Engineer: This site on a GNAT-family acetyltransferase from Weissella mixes acidic side chains with methionines and aromatic rings, so an antibody has to cover greasy surface while accommodating charge.

The target sequence is: MITLVDWSDEQQRERVLALWLQTNTVTHDFIPSEYWQKMYPMVSDLMADATIYVYWQDNQIIGFIGLMETYIAGIFVDSKHQNQGVGYQLIQYVQNKTAVLDLSVYALNEPAWRFYERQGFKIVSENLDDAVGEIEYQMHWAR

The starting heavy-chain and light-chain variable domains are: VH: EVQLLESGGGLVQPGGSLRLSCAASGFWPRFSLMNWVRQAPGKGLEWVSSISLSRQKTYYADSVKGRFTISRDNSKNTLYLQMNSLRAEDTAVYYCAGATFFLFFDVWGQGTTVTVSS VL: DIQMTQSPSSLSASVGDRVTITCRSSQRISFFLNWYQQKPGKAPKLLIFVASNLRSGVPSRFRGSGSETDFTLTISGLQPEDSATYYCQQPLSIPWTFGGGTKVEIK

In silico complex, binder last:
């Protein structure tokens, strides 16, 4: 179901990184995909310090949620398994483990911040991401 | 918007120590790395050091490795650079900068000046 | 380390001129090159990222081009406020390195 990732297990580590790469390539399509591939070693090194919970289905990792302390750095779900409640279950899992959570999400990504609102997150501020010219919401949840 | 403000610069003798601070206002966890970049008088830009959001990954230019220590205090939204064993070539304006996507220095402070002179 | 070489180191041009600044890397860096503008007494400001993408709010007279090892920043129709020093920078591998800068002055 949901477990803490074993980062020493190469198969789990590579699967998490593959999901990360897949999602970022699709989500940030204005950045060339080769950027994400070139940054892969640095991202792998930084992820080793994160708390990562993985969602298992049919003996395969199909999603994960990454945390830096109480900050949700991202929720990643395999494109073939979206809309099956995986993201919801990952969020509920971490909400049971902490008193507060924070995240950032672009205002234009309405499905994402509506999803977080349904999980009890509230928009508490916004900032312009000057480099790409997009408004970014800061969202907060507390038990 | 995130704003960055450096402080702690000054005049120090060779071999001395100085600690720079960079106060962040706004939501700084959006930066995957916080960074120090310096500029010697009349010279170009030089990356000095970076620290990850988790504080567990730190990176240093060879010219400062072993002498400088980057750190951050999340309760104070403050980035630090502890500079020890200072040399004349460390004389520069020191900027803090935030990077998103590990790609470019998006937001910069206004800089603080360090002068190492006997 | 990846060395970044800019040319010219300085230039002087008139308002309305077309100005070209080049940046060459010692290794192939694909499209991973950024351009910054720095005015005297101020911090650098991002102009262009990933070779050719203008940062939001940057005037369209600025254009970035190139790939691999050879990159160009072009200012078409130079304006008085473009008087500054311009730096290229590679974000591909640590240490992240900058070019030596190109000072653009208005005649």
């Amino acid at each position: 179901m949901i477990t803490l990732v074993d980062w020493s297990d190469e198969q789990q580590r590579e699967r998490v990184l593959a999901l990360w790469l897949q999602t970022n390539t699709v989500t940030h399509d204005f950045i060339p995909s080769e950027y994400w591939q070139k940054m892969y070693p640095m991202v792998s090194d930084l992820m080793a310090d994160a708390t990562i919970y993985v969602y298992w289905q049919d003996n395969q990792i199909i999603g994960f949620i990454g945390l830096m302390e109480t900050y949700i750095a991202g929720i990643f779900v395999d494109s073939k398994h979206q809309n099956q409640g995986v993201g919801y279950q990952l969020i509920q899992y971490v909400q049971n483990k902490t008193a507060v959570l924070d995240l950032s999400v672009y205002a234009l990504n309405e499905p994402a911040w509506r999803f977080y609102e349904r999980q009890g997150f509230k928009i508490v501020s916004e900032n312009l991401d000057d480099a790409v010219g997009e408004i970014e919401y800061q969202m907060h949840w507390a038990r | 918007e995130v704003q960055l403000l450096e402080s702690g610069g000054g005049l120090v003798q060779p071999g001395g120590s100085l600690r720079l601070s960079c106060a962040a206002s706004g939501f700084w966890p959006r930066f995957s790395l916080m960074n120090w970049v310096r500029q010697a008088p009349g010279k170009g830009l030089e990356w000095v050091s970076s620290i990850s959001l988790s504080r567990q990954k730190t990176y240093y230019a060879d010219s400062v490795k072993g002498r400088f220590t980057i750190s951050r205090d999340n309760s104070k939204n403050t980035l630090y650079l502890q500079m020890n064993s200072l040399r004349a070539e460390d004389t520069a304006v020191y900027y803090c900068a935030g990077a998103t996507f590990f790609l470019f220095f998006d937001v910069w402070g206004q800089g603080t000046t360090v002068t190492v002179s006997s | 380390d990846i060395q970044m070489t800019q040319s010219p180191s300085s230039l002087s041009a008139s308002v309305g001129d077309r100005v070209t600044i080049t940046c060459r890397s010692s290794q192939r860096i694909s499209f991973f090159l950024n351009w910054y503008q720095q005015k005297p007494g101020k911090a650098p400001k991002l102009l262009i990222f990933v070779a050719s993408n203008l940062r939001s709010g940057v005037p369209s007279r600025f254009r970035g081009s190139g790939s691999e090892t050879d990159f160009t920043l072009t200012i078409s129709g130079l304006q008085p406020e473009d008087s500054a020093t311009y730096y290229c920078q590679q974000p591909l591998s640590i240490p992240w390195t900058f070019g030596g800068g190109t000072k653009v002055e208005i005649k």

Analyst: All structures and outcomes here are model predictions, and none is measured. Numbering runs sequentially along each chain. Each candidate is compared with the reference, the best design so far. That is initially the starting antibody, which has no reliable predicted placement on the target.

Engineer: What does heavy-chain F to Q at position 101, in CDR-H3, do?

Analyst: The modelled interaction gets stronger, and this becomes the reference. The antibody now settles with Q101 lightly touching target H28, Y35 and M39. A flexible amide may fit more easily than a phenyl ring, though there are no earlier contacts to compare.

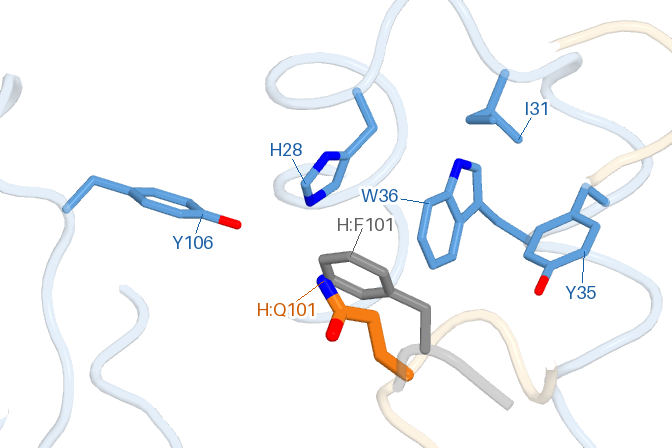
Heavy-chain F to Q at position 101 is shown near target H28, Y35, W36 and Y106, with the old side chain gray, the new one orange and the target blue. Only one of the repeated predictions is pictured each time, with dashes for its possible hydrogen bonds; some don't hold up in repeat predictions, and the text doesn't count them.

Engineer: Next come heavy-chain S to T at positions 52 and 54 and F to A at position 104, with light-chain I to F at position 94.

Analyst: This candidate is predicted to bind better, and all four carry forward. In CDR-H2, T54 packs against target M68, which serine only grazed, plausibly through its added methyl. T52 still just brushes target L46. Heavy-chain 104 loses target A131 and light-chain 94 loses target M42, so the source of the gain is uncertain.

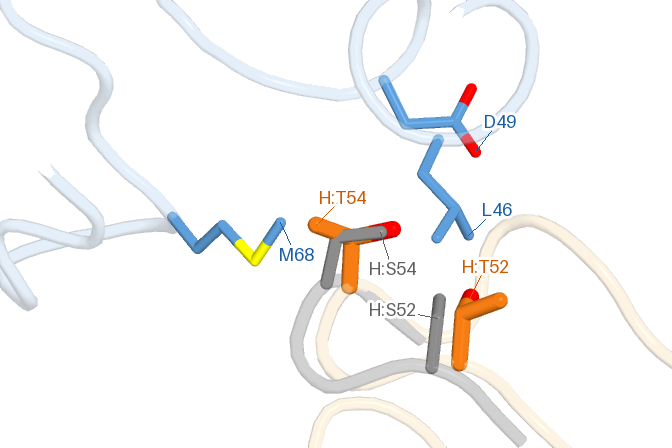
Heavy-chain S to T at positions 52 and 54 is shown with target L46, D49 and M68.

Engineer: And light-chain S to G at position 30 with F to L at position 31?

Analyst: Predicted binding is about the same, so the reference stays. These CDR-L1 substitutions give up a hydrogen bond and packing with target E34, although L31 keeps target P32. New packing of light-chain L92 on target K38 may compensate.

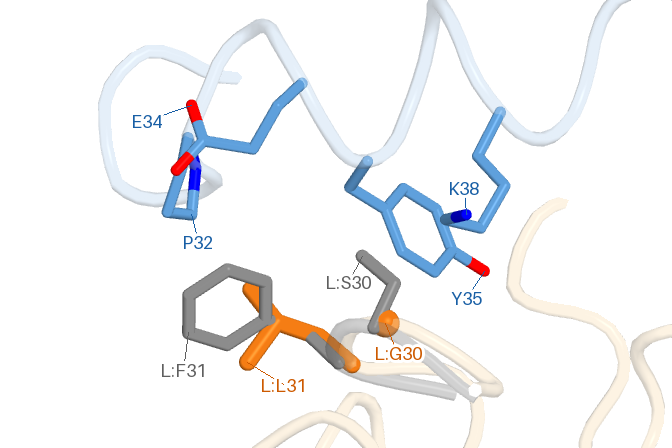
Light-chain S to G at position 30 and F to L at position 31 appear with target P32, E34, Y35 and K38.

Engineer: What about heavy-chain F to K at position 31?

Analyst: The modelled interaction hardly changes, and the reference stands. Neither side chain holds a lasting target contact from this CDR-H1 position. Next door, heavy-chain R30 trades a salt bridge with target D129 for packing on target E136.

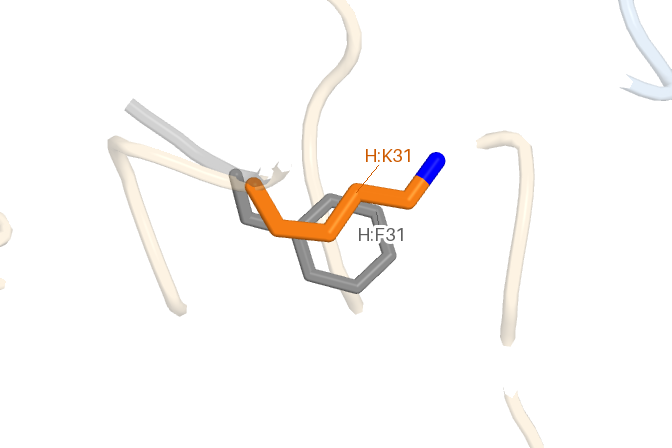
Heavy-chain F to K at position 31 is shown, with no target residue close enough to draw.

Engineer: Suppose light-chain F to L at position 31 comes alone.

Analyst: Predicted binding stays level, and the substitution is not kept. Leucine retains target P32 and loses target E34, suggesting that the ring's extra reach matters little here.

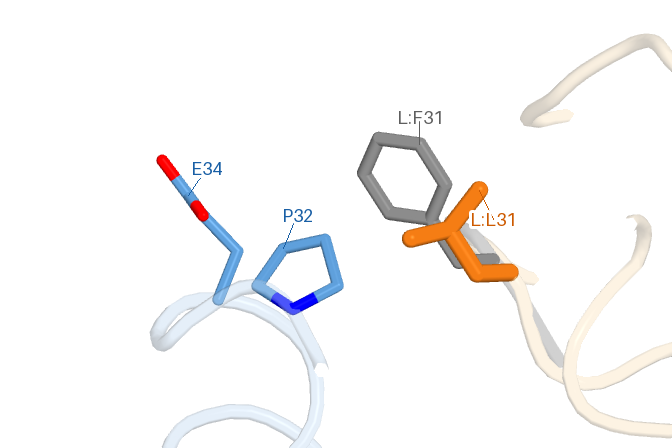
Light-chain F to L at position 31 appears beside target P32 and E34.

Engineer: How about heavy-chain F to K at position 31 and Q to R at position 56, plus light-chain F to A at position 32?

Analyst: The modelled interaction gets stronger, making this the reference. Light-chain A32 keeps target Y35 while releasing K38 and M39. Heavy-chain R56 adds a hydrogen bond to the backbone of target D49, and heavy-chain T52 and T54 now hydrogen-bond to that residue too. Heavy-chain K57 moves its salt bridge from target D49 to D45, while K31 remains out of steady contact. Removing the light-chain ring may let CDR-H2 seat better, but neither that nor the arginine is tested alone.

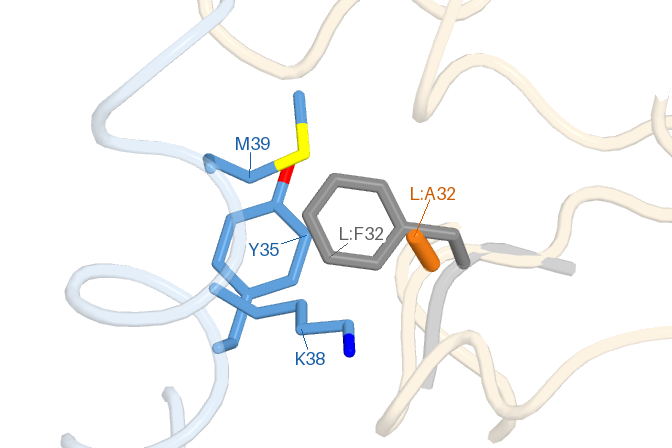
Light-chain F to A at position 32 is shown against target Y35, K38 and M39.

Engineer: Take heavy-chain W to Y at position 28, with light-chain S to E at position 30, F to I at position 31 and A to K at position 32.

Analyst: This one is predicted to bind much worse and is dropped. The model can no longer place the antibody reliably. Previously, heavy-chain W28 rested on target D102, and the light-chain trio covered target P32, Y35 and K38. A long, charged lysine may fit poorly against target Y35, but no single cause can be identified.

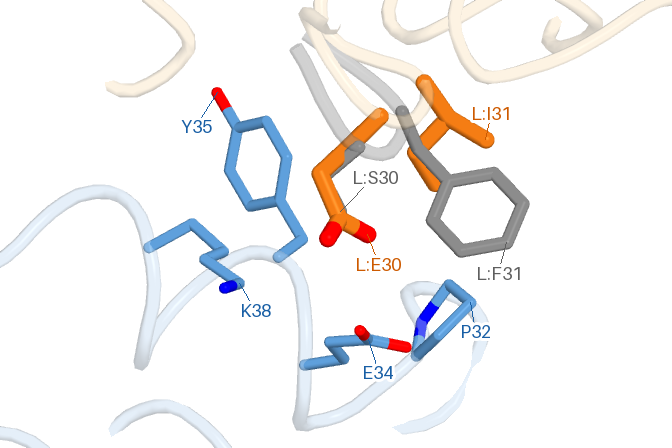
Light-chain S to E at position 30 and F to I at position 31 appear with target P32, E34, Y35 and K38.

Engineer: What follows from heavy-chain R to K at position 30 and L to F at position 103?

Analyst: A stronger modelled interaction, and both enter the reference. Where arginine only skimmed target Y71, K30 forms salt bridges with target D129 and E136. F103 keeps leucine's contacts with target M39 and M42 and extends to V43 and L46. Either the charge pairing or the fuller coverage of this hydrophobic helix face could explain the gain.

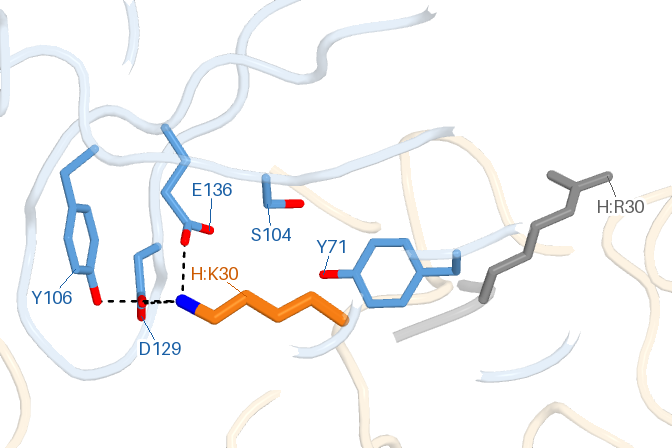
Heavy-chain R to K at position 30 is shown near target Y71, D129 and E136, with the old binder laid onto the new pose.

Engineer: And heavy-chain R to N at position 55 with D to H at position 106?

Analyst: There is no clear change in predicted binding, so the reference holds. H106 removes a negative charge close to target D129 and D130, but N55 forfeits a salt bridge with target E69, which heavy-chain R56 picks up. The effects may cancel.

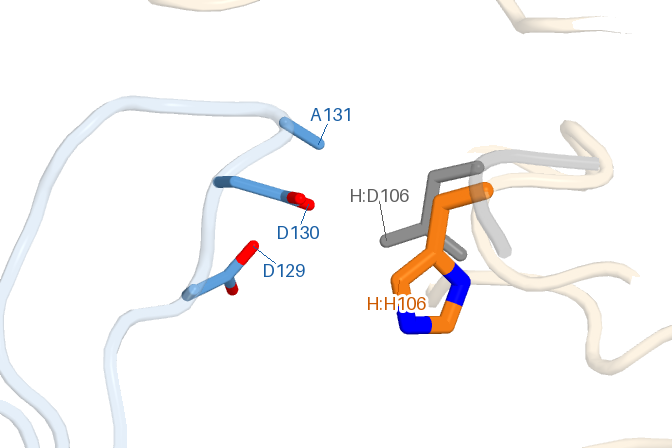
Heavy-chain D to H at position 106 appears near target D129, D130 and A131.

Engineer: Consider heavy-chain T to N at position 100 and F to L at position 105, with light-chain S to G at position 30.

Analyst: The candidate is predicted to bind better and becomes the reference. The substituted residues' contacts do little to explain it: heavy-chain 100 still only grazes target A131, heavy-chain 105 has no stable partner either way, and light-chain G30 loosens contact with target K38. Heavy-chain F102 gains packing on target V132, so CDR-H3 may be shifting favorably.

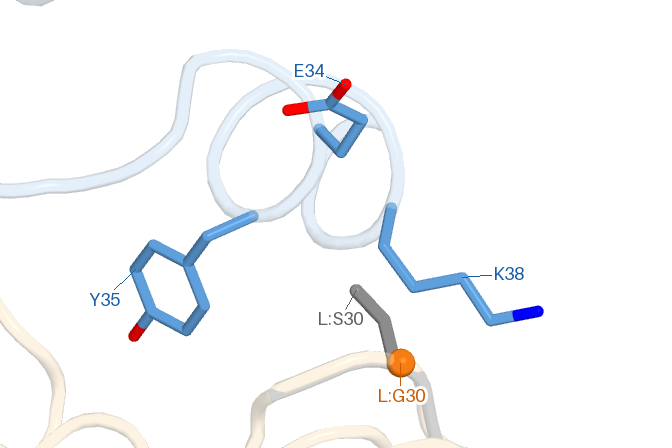
Light-chain S to G at position 30 is shown with target E34, Y35 and K38.

Engineer: What happens with heavy-chain P to M at position 29 and Q to Y at position 101, plus light-chain F to I at position 49?

Analyst: The modelled interaction gets weaker, so none is kept. Y101 exchanges glutamine's hydrogen bond to target Y106 for bonds to target W20 and N24. Meanwhile, heavy-chain M29 loses proline's packing on target Y71, and light-chain I49, in the framework, loses target F30 and A131. Those losses may outweigh what tyrosine adds.

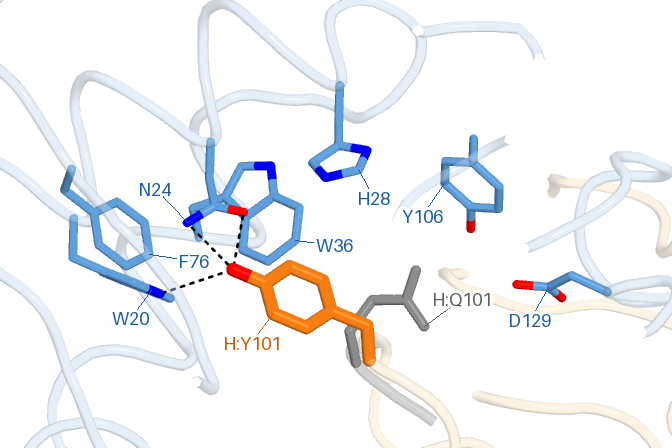
Heavy-chain Q to Y at position 101 appears among target W20, N24, W36 and Y106.

Engineer: How do heavy-chain D to Y at position 106 and V to R at position 107 fare with light-chain W to V at position 96?

Analyst: They are predicted to bind worse, leaving the reference in place. Y106 removes the like-charge pairing and R107 forms a salt bridge with target D130. However, light-chain V96 cannot reach target M42 as tryptophan did, and heavy-chain K30 loses its bridge to target D129. The new charge pairing apparently fails to make up the difference.

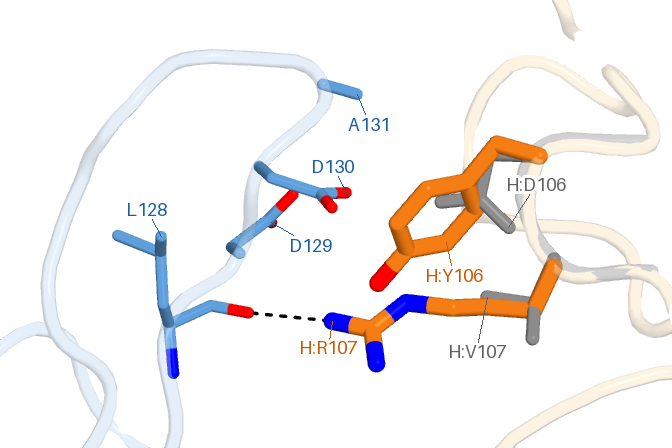
Heavy-chain D to Y at position 106 and V to R at position 107 are shown beside target L128, D129, D130 and A131.

Engineer: Now take heavy-chain G to R at position 26, K to R at position 57 and F to Y at position 103, with light-chain L to F at position 92.

Analyst: Predicted binding is worse, and the candidate is set aside. R26 adds hydrogen bonds to target E126 and N127, and R57 preserves the bridge to target D45. Y103 covers the same residues as phenylalanine, but may pay for bringing a hydroxyl onto nonpolar surface. Light-chain F92 loses target M39, and heavy-chain F27 loses target Y71 and Q138, so the cost could lie in several places.

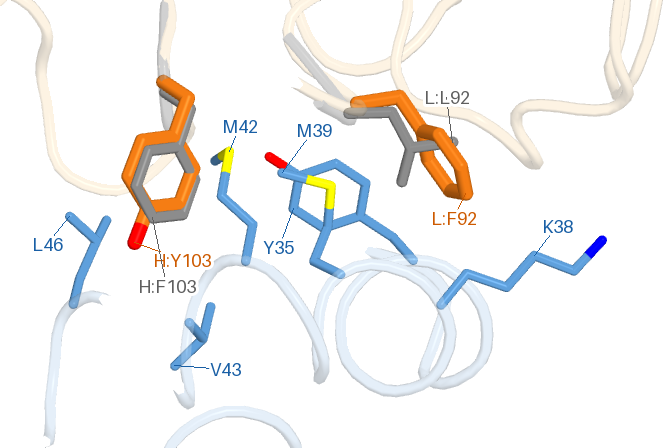
Heavy-chain F to Y at position 103 and light-chain L to F at position 92 appear with target K38, M39, M42, V43 and L46.

Engineer: What of heavy-chain L to F at position 53 and light-chain A to Y at position 32?

Analyst: The modelled interaction gets much weaker, and both are discarded. F53 keeps target M68 but swaps Y71 for E69. Y32 adds packing on target K38 and M39 and hydrogen bonds to the helix backbone, yet heavy-chain F102 loses target V132 and F103 loses target V43. The added bulk may wedge CDR-H3 away, consistent with alanine faring best at light-chain 32, though always alongside other substitutions.

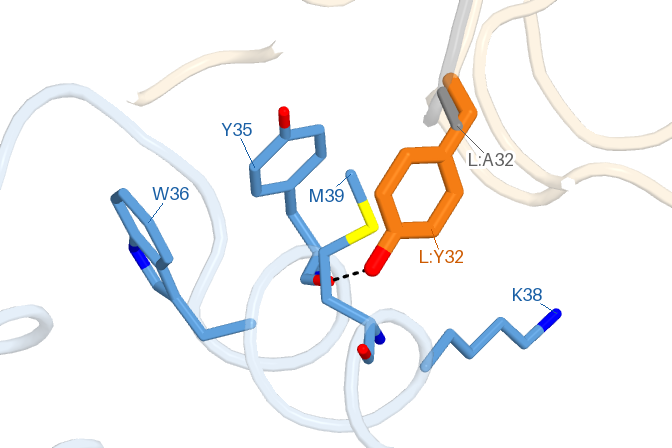
Light-chain A to Y at position 32 is shown against target Y35, W36, K38 and M39.

Engineer: And heavy-chain T to V at position 54 and F to L at position 102, with light-chain F to H at position 31?

Analyst: This candidate is predicted to bind far worse and goes no further. F102 nestles among target H28, F30, I31, W36 and V132, whereas leucine packs only on W36. An underfilled pocket is a likely cause. In addition, V54 lacks threonine's hydroxyl for target D49, although its backbone bonds there, and light-chain H31 loses target Y35.

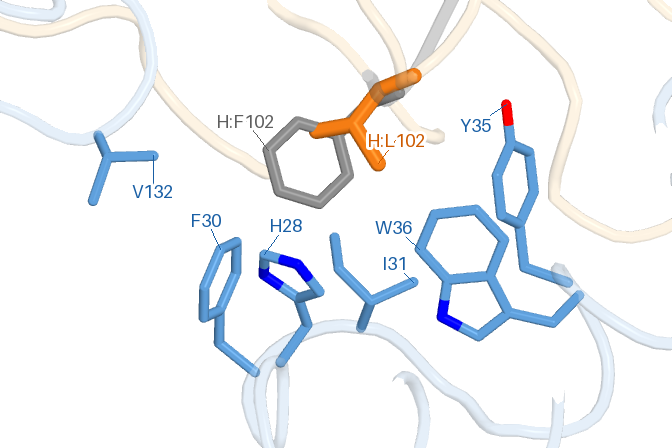
Heavy-chain F to L at position 102 appears among target H28, F30, I31, Y35, W36 and V132.

Engineer: What about heavy-chain K to Y at position 30, K to P at position 57, F to G at position 102 and F to L at position 103?

Analyst: The modelled interaction is much weaker, so the reference is retained. Replacing the lysines removes salt bridges to target D129, E136 and D45. G102 keeps its backbone hydrogen bond to target Y35 but leaves the pocket empty, and L103 reaches only target M39. Charge pairing and packing disappear together, so their shares cannot be separated.

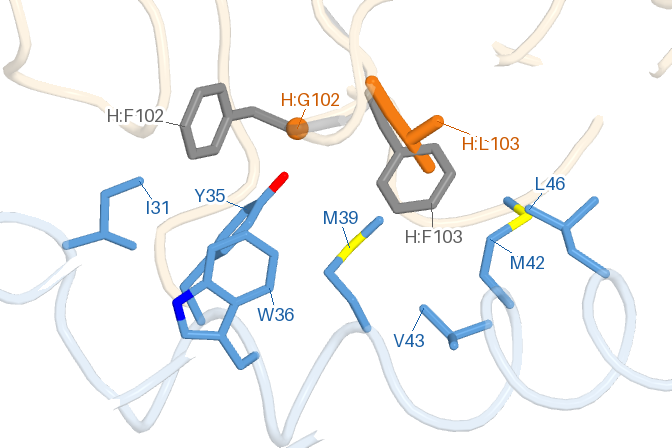
Heavy-chain F to G at position 102 and F to L at position 103 are shown with target I31, W36, M39, M42, V43 and L46.

Engineer: Then heavy-chain T to I at position 54, with light-chain L to I at position 54 and R to W at position 55?

Analyst: Predicted binding gets worse, and these are not adopted. Heavy-chain I54 still packs on target D49 and M68 but loses the hydrogen bond. In CDR-L2, I54 loses a faint touch on target A131, while W55 preserves packing but gives up arginine's salt bridge and hydrogen bond with target D130. These acidic residues seem to need polar partners.

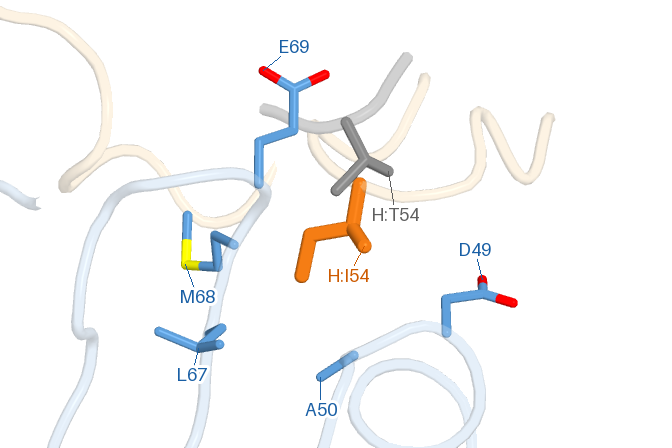
Heavy-chain T to I at position 54 appears near target D49, M68 and E69.

Engineer: Which design comes out best overall?

Analyst: The reference that last gained heavy-chain N100 and L105 and light-chain G30. It is predicted to bind far better than the start, with a confidently modelled interface.

Its sequences are: VH: EVQLLESGGGLVQPGGSLRLSCAASGFWPKKSLMNWVRQAPGKGLEWVSSITLTRRKTYYADSVKGRFTISRDNSKNTLYLQMNSLRAEDTAVYYCAGANQFFALDVWGQGTTVTVSS VL: DIQMTQSPSSLSASVGDRVTITCRSSQRIGFALNWYQQKPGKAPKLLIFVASNLRSGVPSRFRGSGSETDFTLTISGLQPEDSATYYCQQPLSFPWTFGGGTKVEIK

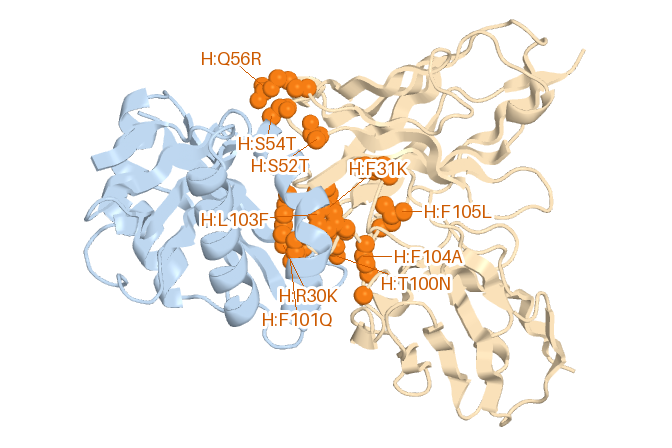
The whole final complex is shown with the target pale blue, the binder pale orange and side chains that differ from the start as orange spheres.

Engineer: So what does this target want from a binder?

Analyst: The predictions favor a hydrophobic center flanked by polar partners, though most substitutions come in groups. Phenylalanine suits heavy-chain 102, in the pocket around target W36, and heavy-chain 103, across target M39 to L46. Light-chain W96 on target M42 and F49 on target F30 extend that packing, while heavy-chain Q101 offers an amide to target Y106.

The acidic edges favor positive side chains: heavy-chain K30 for target D129 and E136, heavy-chain R56 and K57 for target D49 and D45, and light-chain R55 for target D130. Heavy-chain T52 and T54 supply hydroxyls to target D49. The predictions argue against shrinking the central rings, putting bulk at light-chain 32, or replacing those polar partners with hydrophobic side chains.